Mutating a Minibinder Against a Strongyloides Cystatin Domain Protein

The target is a cystatin domain-containing protein from Strongyloides.

Target sequence: MAKKLSFSLEFKMKYLIISITFAIIAFMTIKGQKQNGQRRPITRKWKHWNGRSPFLAEVIAQNATTLFYKRNGGYYQLVNIYSKLTRTVHGTKRYRVEFNAAKCIVKKQSKGVKRNPIKVIGCVRKNTPFQAILRNNTPIGKLTLFVTNLETGKSCEKIYD

Starting minibinder: MSRASRAVREYRRFFREISGEMSPESVRDKIQARYRYLIQRAIEAGDRDRLRDLRAAIRQALRDQGDKLELADLLRAVDAALAR

Backbone model:
Amino acid sequence: MAKKLSFSLEFKMKYLIISITFAIIAFMTIKGQKQNGQRRPITRKWKHWNGRSPFLAEVIAQNATTLFYKRNGGYYQLVNIYSKLTRTVHGTKRYRVEFNAAKCIVKKQSKGVKRNPIKVIGCVRKNTPFQAILRNNTPIGKLTLFVTNLETGKSCEKIYD
Amino acid sequence: MSRASRAVREYRRFFREISGEMSPESVRDKIQARYRYLIQRAIEAGDRDRLRDLRAAIRQALRDQGDKLELADLLRAVDAALAR
């Protein structure tokens, strides 16, 4: 595998702390509703993951919003991560990151200018939840990223060779 | 202009769109995550009509797929929210 996801951490620890807090609050709300005589929420085959190794959860989320923009439109910036889980199925490991993102208005670049980053004009305050699943097919080295906007249901995937 | 529940049609469209491209396990995880979010929003908004619509979609998913999507806990959560 010649290209791993970049693990350049652009976001400060305060975003990580905020996202853990929000994920706990949201999870507890769902559990409270299930306490009406029902069994507790499922902790199926997914288990808690620290979000740091072998990939950074923030990098997975950033790649997810980039892929979503390229495939579906709508530029989103990561706000916070509220769930980080991992699972191994038949020798392939999966990393699931659920996160909030804000939709941003962006400015097109001129065609006569070199390829520059998209200019962000402003972002809405409303959070939009996303789910990203990164599947690592070691030892083959293929990475597959599955992304869904949980509000609209729009989804996309990409295989990285 | 359909007489069918819009929520049921939306569920089936979403299921079709993702099931051709993702493993069954990923389809289940995405259905669960989306409907958990939609239910939470409806509860926070106090939108009982939306909760009933979501219940119809989840019931249809259970009829269509049986236990494969593992939605029974979500259905119980919607029923509990509507009982209040």

All structures and binding changes here are computed rather than measured, and reflect how favorably each variant's modelled interface is judged.

The first step makes the mutation R34Y in the binder's second helix, and predicted affinity decreases. Neither the starting design nor the variant has a reliable placement on the target, so contacts cannot explain the result. The starting design remains the current lead.

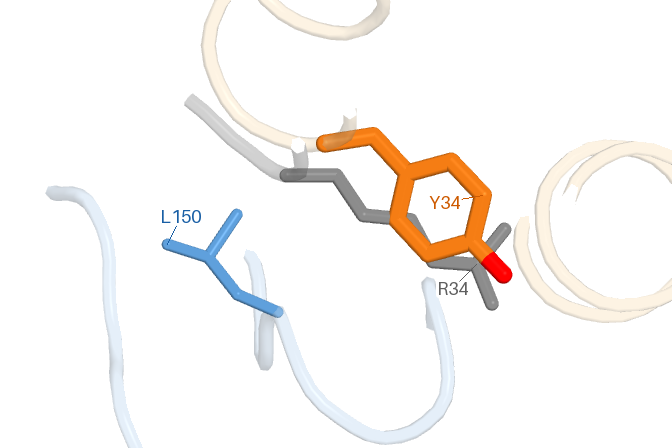
R34Y near target L150, with the old binder overlaid on the new pose; in close-ups the old side chain is gray, the new one orange and target residues blue. These views use one predicted model apiece and draw its polar contacts as dashes; the discussion ignores those that don't recur across predictions.

F14W, in the first helix, gives a poorer predicted binder. The aromatic ring grows larger, but the binding position remains uncertain, and F14 is kept.

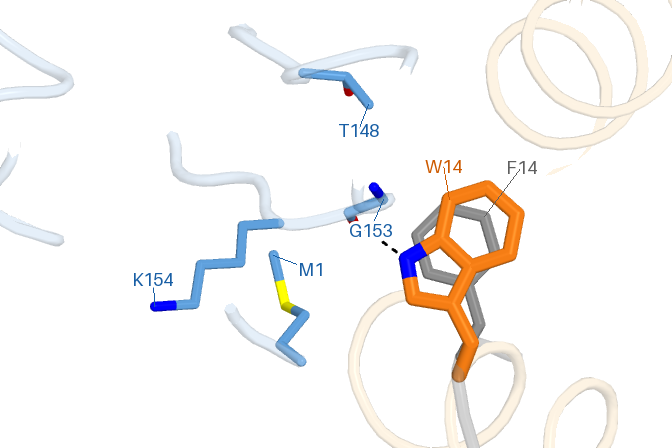
F14W with target M1, T148, G153 and K154, the old binder overlaid on the new pose.

I43T underperforms in silico. It makes a hydrophobic position in the second helix smaller and more polar, again without a dependable complex to interpret.

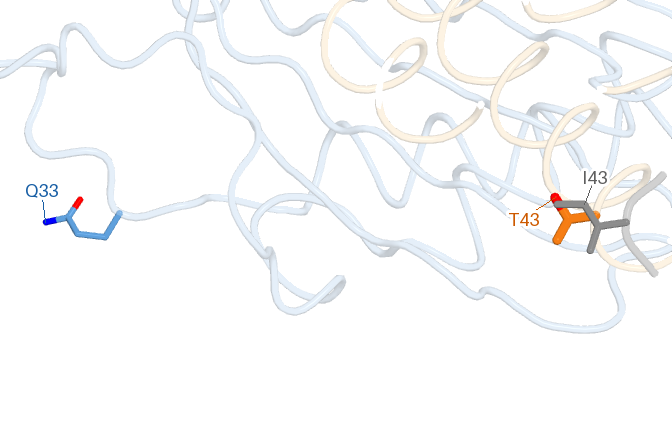
I43T with target Q33.

E25L+R34G is expected to reduce affinity. The pair removes two charges from the second helix, and glycine generally weakens helices, but the docking is still too uncertain to assign a cause. The starting design stays in place.

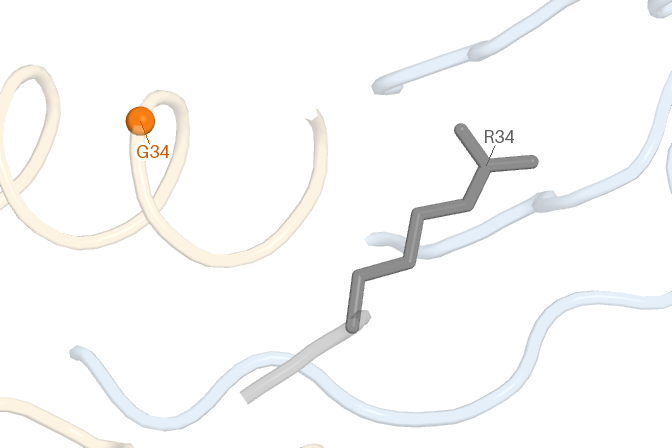
R34G, with the old binder overlaid on the new pose and no target residue close enough to draw.

With M22G+S26D, predicted affinity increases sharply, and the binder takes up a well-defined position on the target's strands. D26, early in the second helix, forms salt bridges with target R94 and R135 and rests against target I133 and F146. An aspartate suits this spot because it offers a negative charge to neighboring arginines. G22, in the preceding loop, only grazes target R135 and E157, though glycine may let the chain turn more easily. The mutations arrive together, so neither can claim the gain alone. Both enter the current lead.

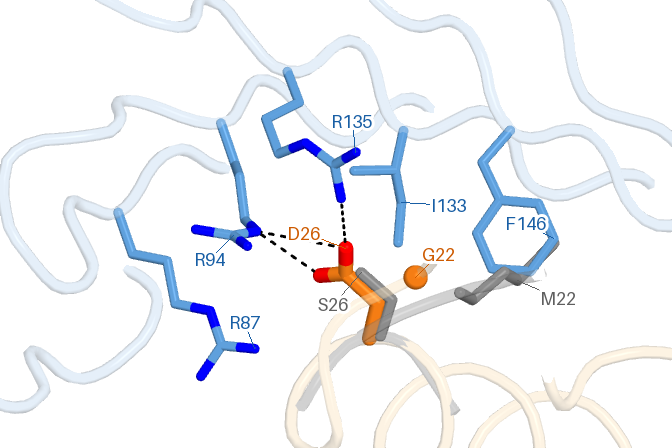
M22G+S26D with target R87, R94, I133, R135 and F146, the old binder overlaid on the new pose.

E44Q+D73A is a poorer predicted binder than this lead. Neither position, in the second and fourth helices respectively, touches the target consistently before or after the change. Yet binder D26 loses its packing against target I133, and binder K30 loses its hydrogen bonds to the backbone of target Q131 and F146. Removing these acids may alter how the helices sit, although the contacts do not show how. The pair is dropped.

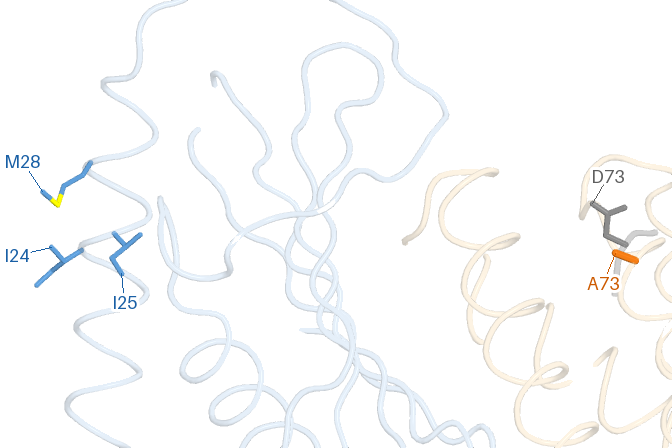
D73A with target I24, I25 and M28.

Y37L+D73M underperforms by a wide margin in silico. In the current lead, Y37 of the second helix lies against target P129 and E151, while D73 has no lasting target contact. The variant no longer docks with any certainty. Leucine may be a poor substitute for a broad ring against proline, but the change at position 73 could also be responsible.

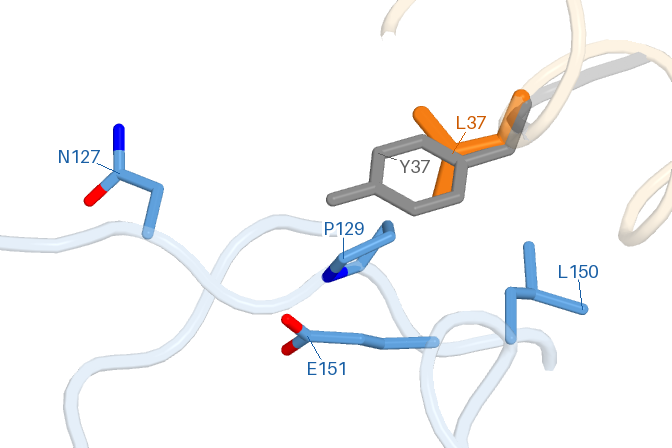
Y37L with target N127, P129, L150 and E151, the variant overlaid on the earlier design's pose.

D29I+D73Y is expected to reduce affinity greatly. Binder D29, in the second helix, hydrogen-bonds to target W46 and Q131, packs against W46 and forms a salt bridge with target R96. Isoleucine can supply none of the polar interactions, and the defined binding position disappears. That is a plausible cause, but this step and the previous two all replace D73, so a shared penalty from losing that residue cannot be excluded. The lead is unchanged.

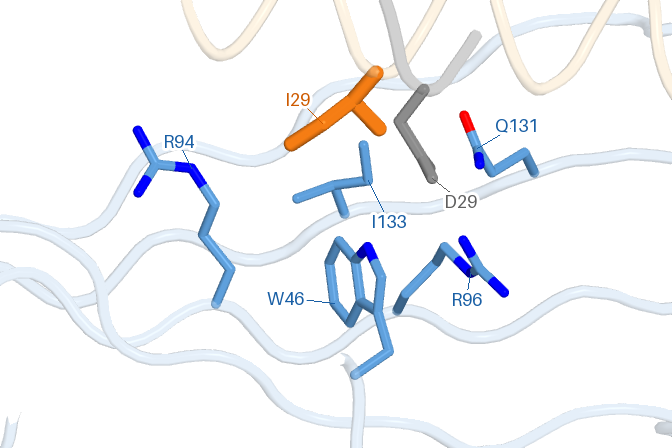
D29I with target W46, R94, R96, Q131 and I133.

E21I, at the end of the first helix, produces a much better predicted binder. The old glutamate merely brushes target E157, a residue of like charge. Isoleucine instead packs against target F146, S155 and E157, and binder Y37 gains contact with target L150. The benefit probably comes from covering the exposed phenylalanine with a hydrophobic group while removing an acid from beside another acid. I21 joins the current lead.

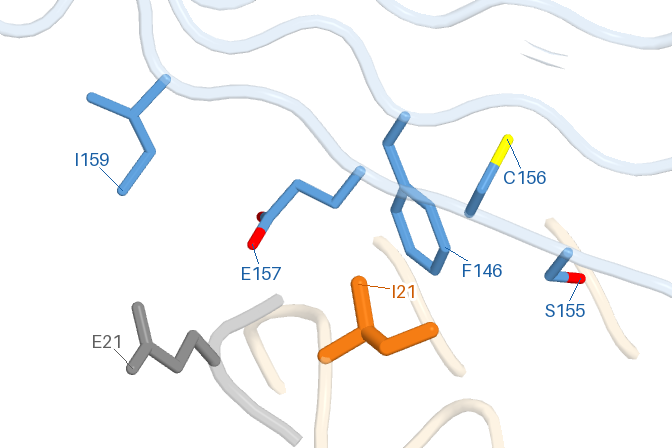
E21I with target F146, S155, C156, E157 and I159.

Adding S23D in the loop between the first two helices increases predicted affinity. The serine's hydrogen bond to target R94 becomes a salt bridge. Nearby, binder D29 gains a salt bridge with target R87, while giving up its hydrogen bond to target Q131 and its packing on I133. Another carboxylate appears to suit this arginine-rich patch, and D23 is carried forward.

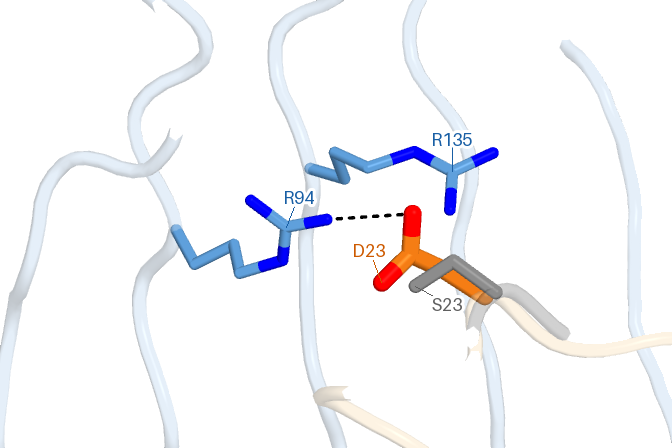
S23D with target R94 and R135.

K30L, in the second helix, sharply lowers predicted affinity. The lysine hydrogen-bonds to the backbone of target Q131 and F146 and to the side chains of Q131 and T148, and it packs against F146 and T148. Leucine touches Q131 and T148 but makes none of those bonds. The binder shifts, and despite new contacts elsewhere, its I21 leaves target S155 and E157 and its D26 leaves target F146. The lysine's amino group seems to hold the helix in register, and K30 stays.

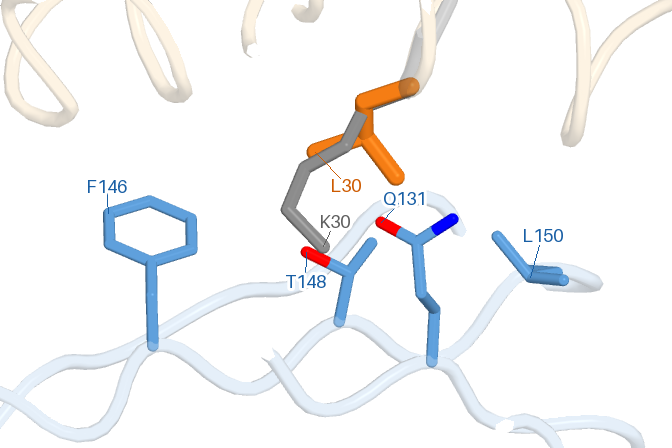
K30L with target Q131, F146, T148 and L150, the old binder overlaid on the new pose.

D26E+R41Y, both in the second helix, makes a far poorer predicted binder. The longer E26 retains the salt bridge to target R135 and the packing on I133 and F146, but loses target R94. Binder R41 had paired with target E151, albeit close to the like charge of target K126, whereas Y41 finds no regular partner. The binder also moves on the target. Either lost salt bridge could contribute, and neither mutation is retained.

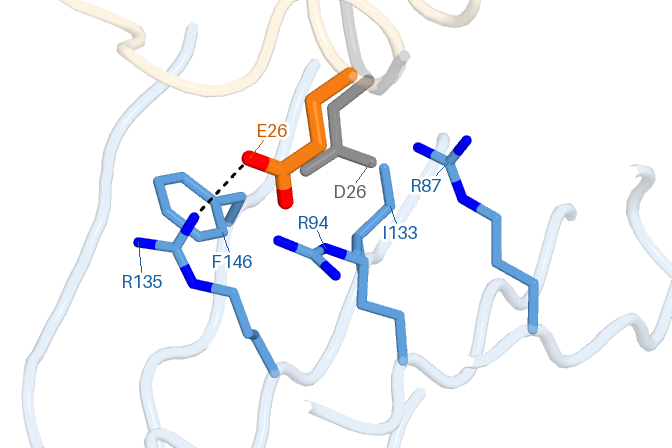
D26E with target R87, R94, I133, R135 and F146, the old binder overlaid on the new pose.

R34H leaves predicted affinity essentially unchanged. In the current lead, R34 hydrogen-bonds to the backbone of the target loop at L150, E151 and T152, and packs against L150 and G153. Histidine keeps the bond to L150 and lies against T152 and G153. Elsewhere, gains and losses may offset each other: binder I18 and V27 reach target S155 and F146 respectively, while binder F14 leaves target T148, and binder D29 trades target R87 for Q131. With no clear advantage to histidine, the lead keeps R34.

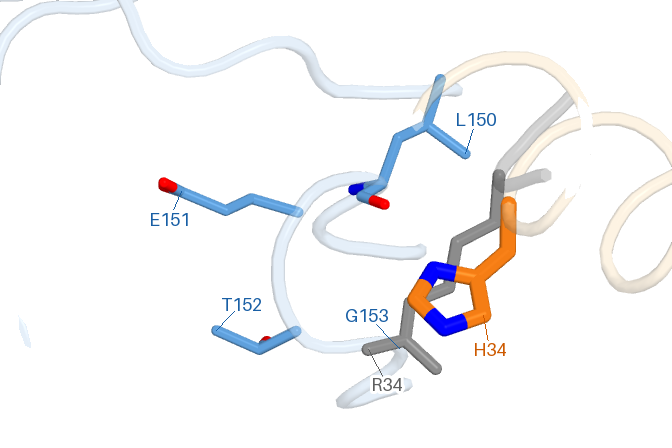
R34H with target L150, E151, T152 and G153.

K30R markedly underperforms in silico. Arginine preserves the charge and the contacts with target T148 and the F146 side chain, but its hydrogen bonds move from Q131 and the F146 backbone to S155 and the V147 backbone, and it forms a salt bridge with target E157. Meanwhile, binder D26 loses packing on target R94 and I133, binder I21 leaves target S155, and binder R36 approaches the like charge of target R96. Together with K30L, this suggests that the site depends on lysine's particular reach and bonding geometry, which positive charge alone does not reproduce. K30 is again retained.

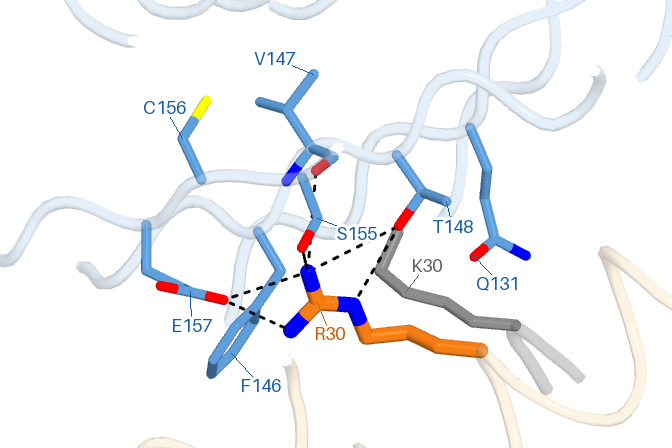
K30R with target Q131, F146, V147, T148, S155, C156 and E157.

For E17K+Y37D, predicted affinity decreases steeply. E17, in the first helix, has no persistent target contact, whereas binder Y37 covers target P129, L150 and E151. The variant has no reliable binding position. Aspartate would remove that cover and bring a negative charge near E151. As with Y37L, loss of the ring is a reasonable explanation, but the accompanying mutation leaves it unproven. The pair is set aside.

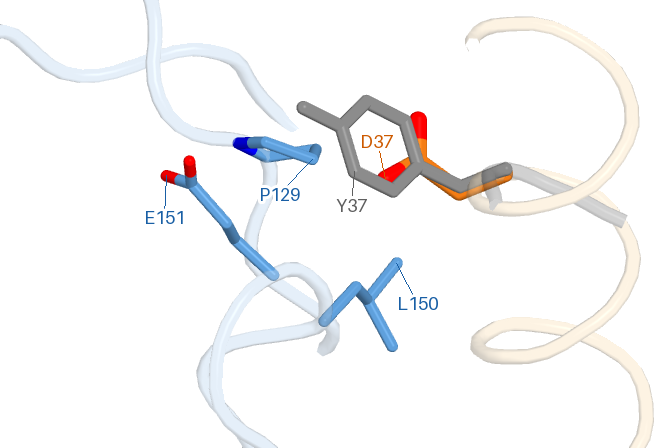
Y37D with target P129, L150 and E151, the variant overlaid on the earlier design's pose.

E17R+I18L, in the first helix, performs about as well in silico as the current lead. Position 17 still has no regular partner on the target, and leucine at 18 packs against target F146 just as isoleucine does. The pair is not adopted. Its tolerance of a positive charge at 17 does, however, point toward Y37D as the likelier cause of the previous decrease.

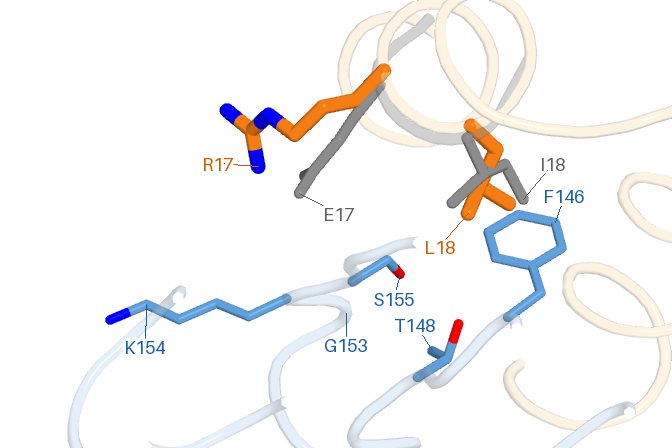
E17R+I18L with target F146, T148, G153, K154 and S155.

R34I is expected to reduce affinity substantially. Isoleucine cannot replace arginine's hydrogen bonds to the target loop, and only skims target I20, L150 and G153. The binder shifts: its Y11, F14 and F15 meet target S19, I20 and A23 respectively, while its F14 leaves target T148 and G153 and its I21 leaves target S155. Since histidine is tolerated, a well-placed hydrogen bond to the loop backbone may matter more than arginine itself. The earlier tyrosine and glycine variants also lowered predicted affinity, but they lacked a defined complex and cannot test this idea. R34 stays.

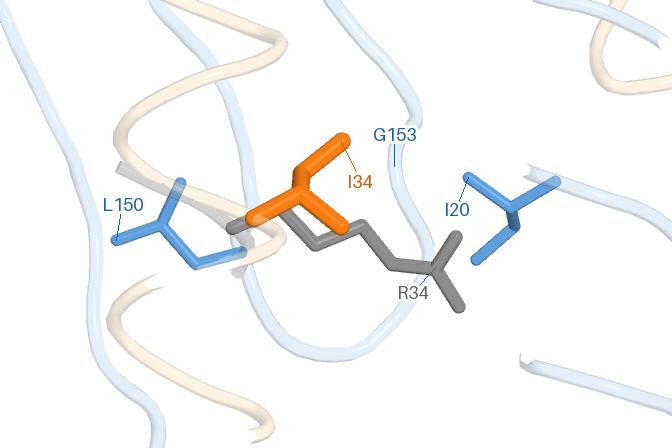
R34I with target I20, L150 and G153, the old binder overlaid on the new pose.

The best design overall carries E21I+M22G+S23D+S26D. It is a far better predicted binder than the starting design and has a confidently modelled interface.

Final minibinder: MSRASRAVREYRRFFREISGIGDPEDVRDKIQARYRYLIQRAIEAGDRDRLRDLRAAIRQALRDQGDKLELADLLRAVDAALAR

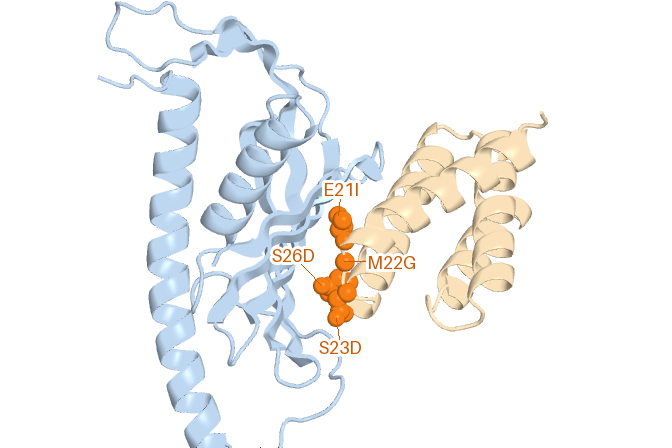
The whole final complex, with the target pale blue, the binder pale orange and side chains that differ from the start shown as orange spheres.

For this target, the predictions favor a binder that meets the arginine patch of R87, R94, R96 and R135 with acidic side chains. Binder D23, E25, D26 and D29 fill that role, with glycine at 22 in the adjoining loop. Beside the patch, target F146 is best covered by aliphatic residues, namely isoleucine at binder position 21 and isoleucine or leucine at 18, while binder F14 rests on target T148 and G153. At the center, the preference is specifically for lysine at binder position 30, bonding to target Q131, F146 and T148. The target loop from L150 to T152 favors a backbone hydrogen-bond partner at binder position 34, either arginine or histidine, with binder Y37 covering target P129 and L150 and binder R41 pairing with target E151.

The predictions argue against an acid at binder position 21, leucine or arginine at 30, and isoleucine at 34. Less certainly, because the evidence comes from paired mutations, they also discourage lengthening binder D26, making D29 hydrophobic, removing the ring of Y37 or the charge of R41, and replacing D73, even though it has no steady contact with the target.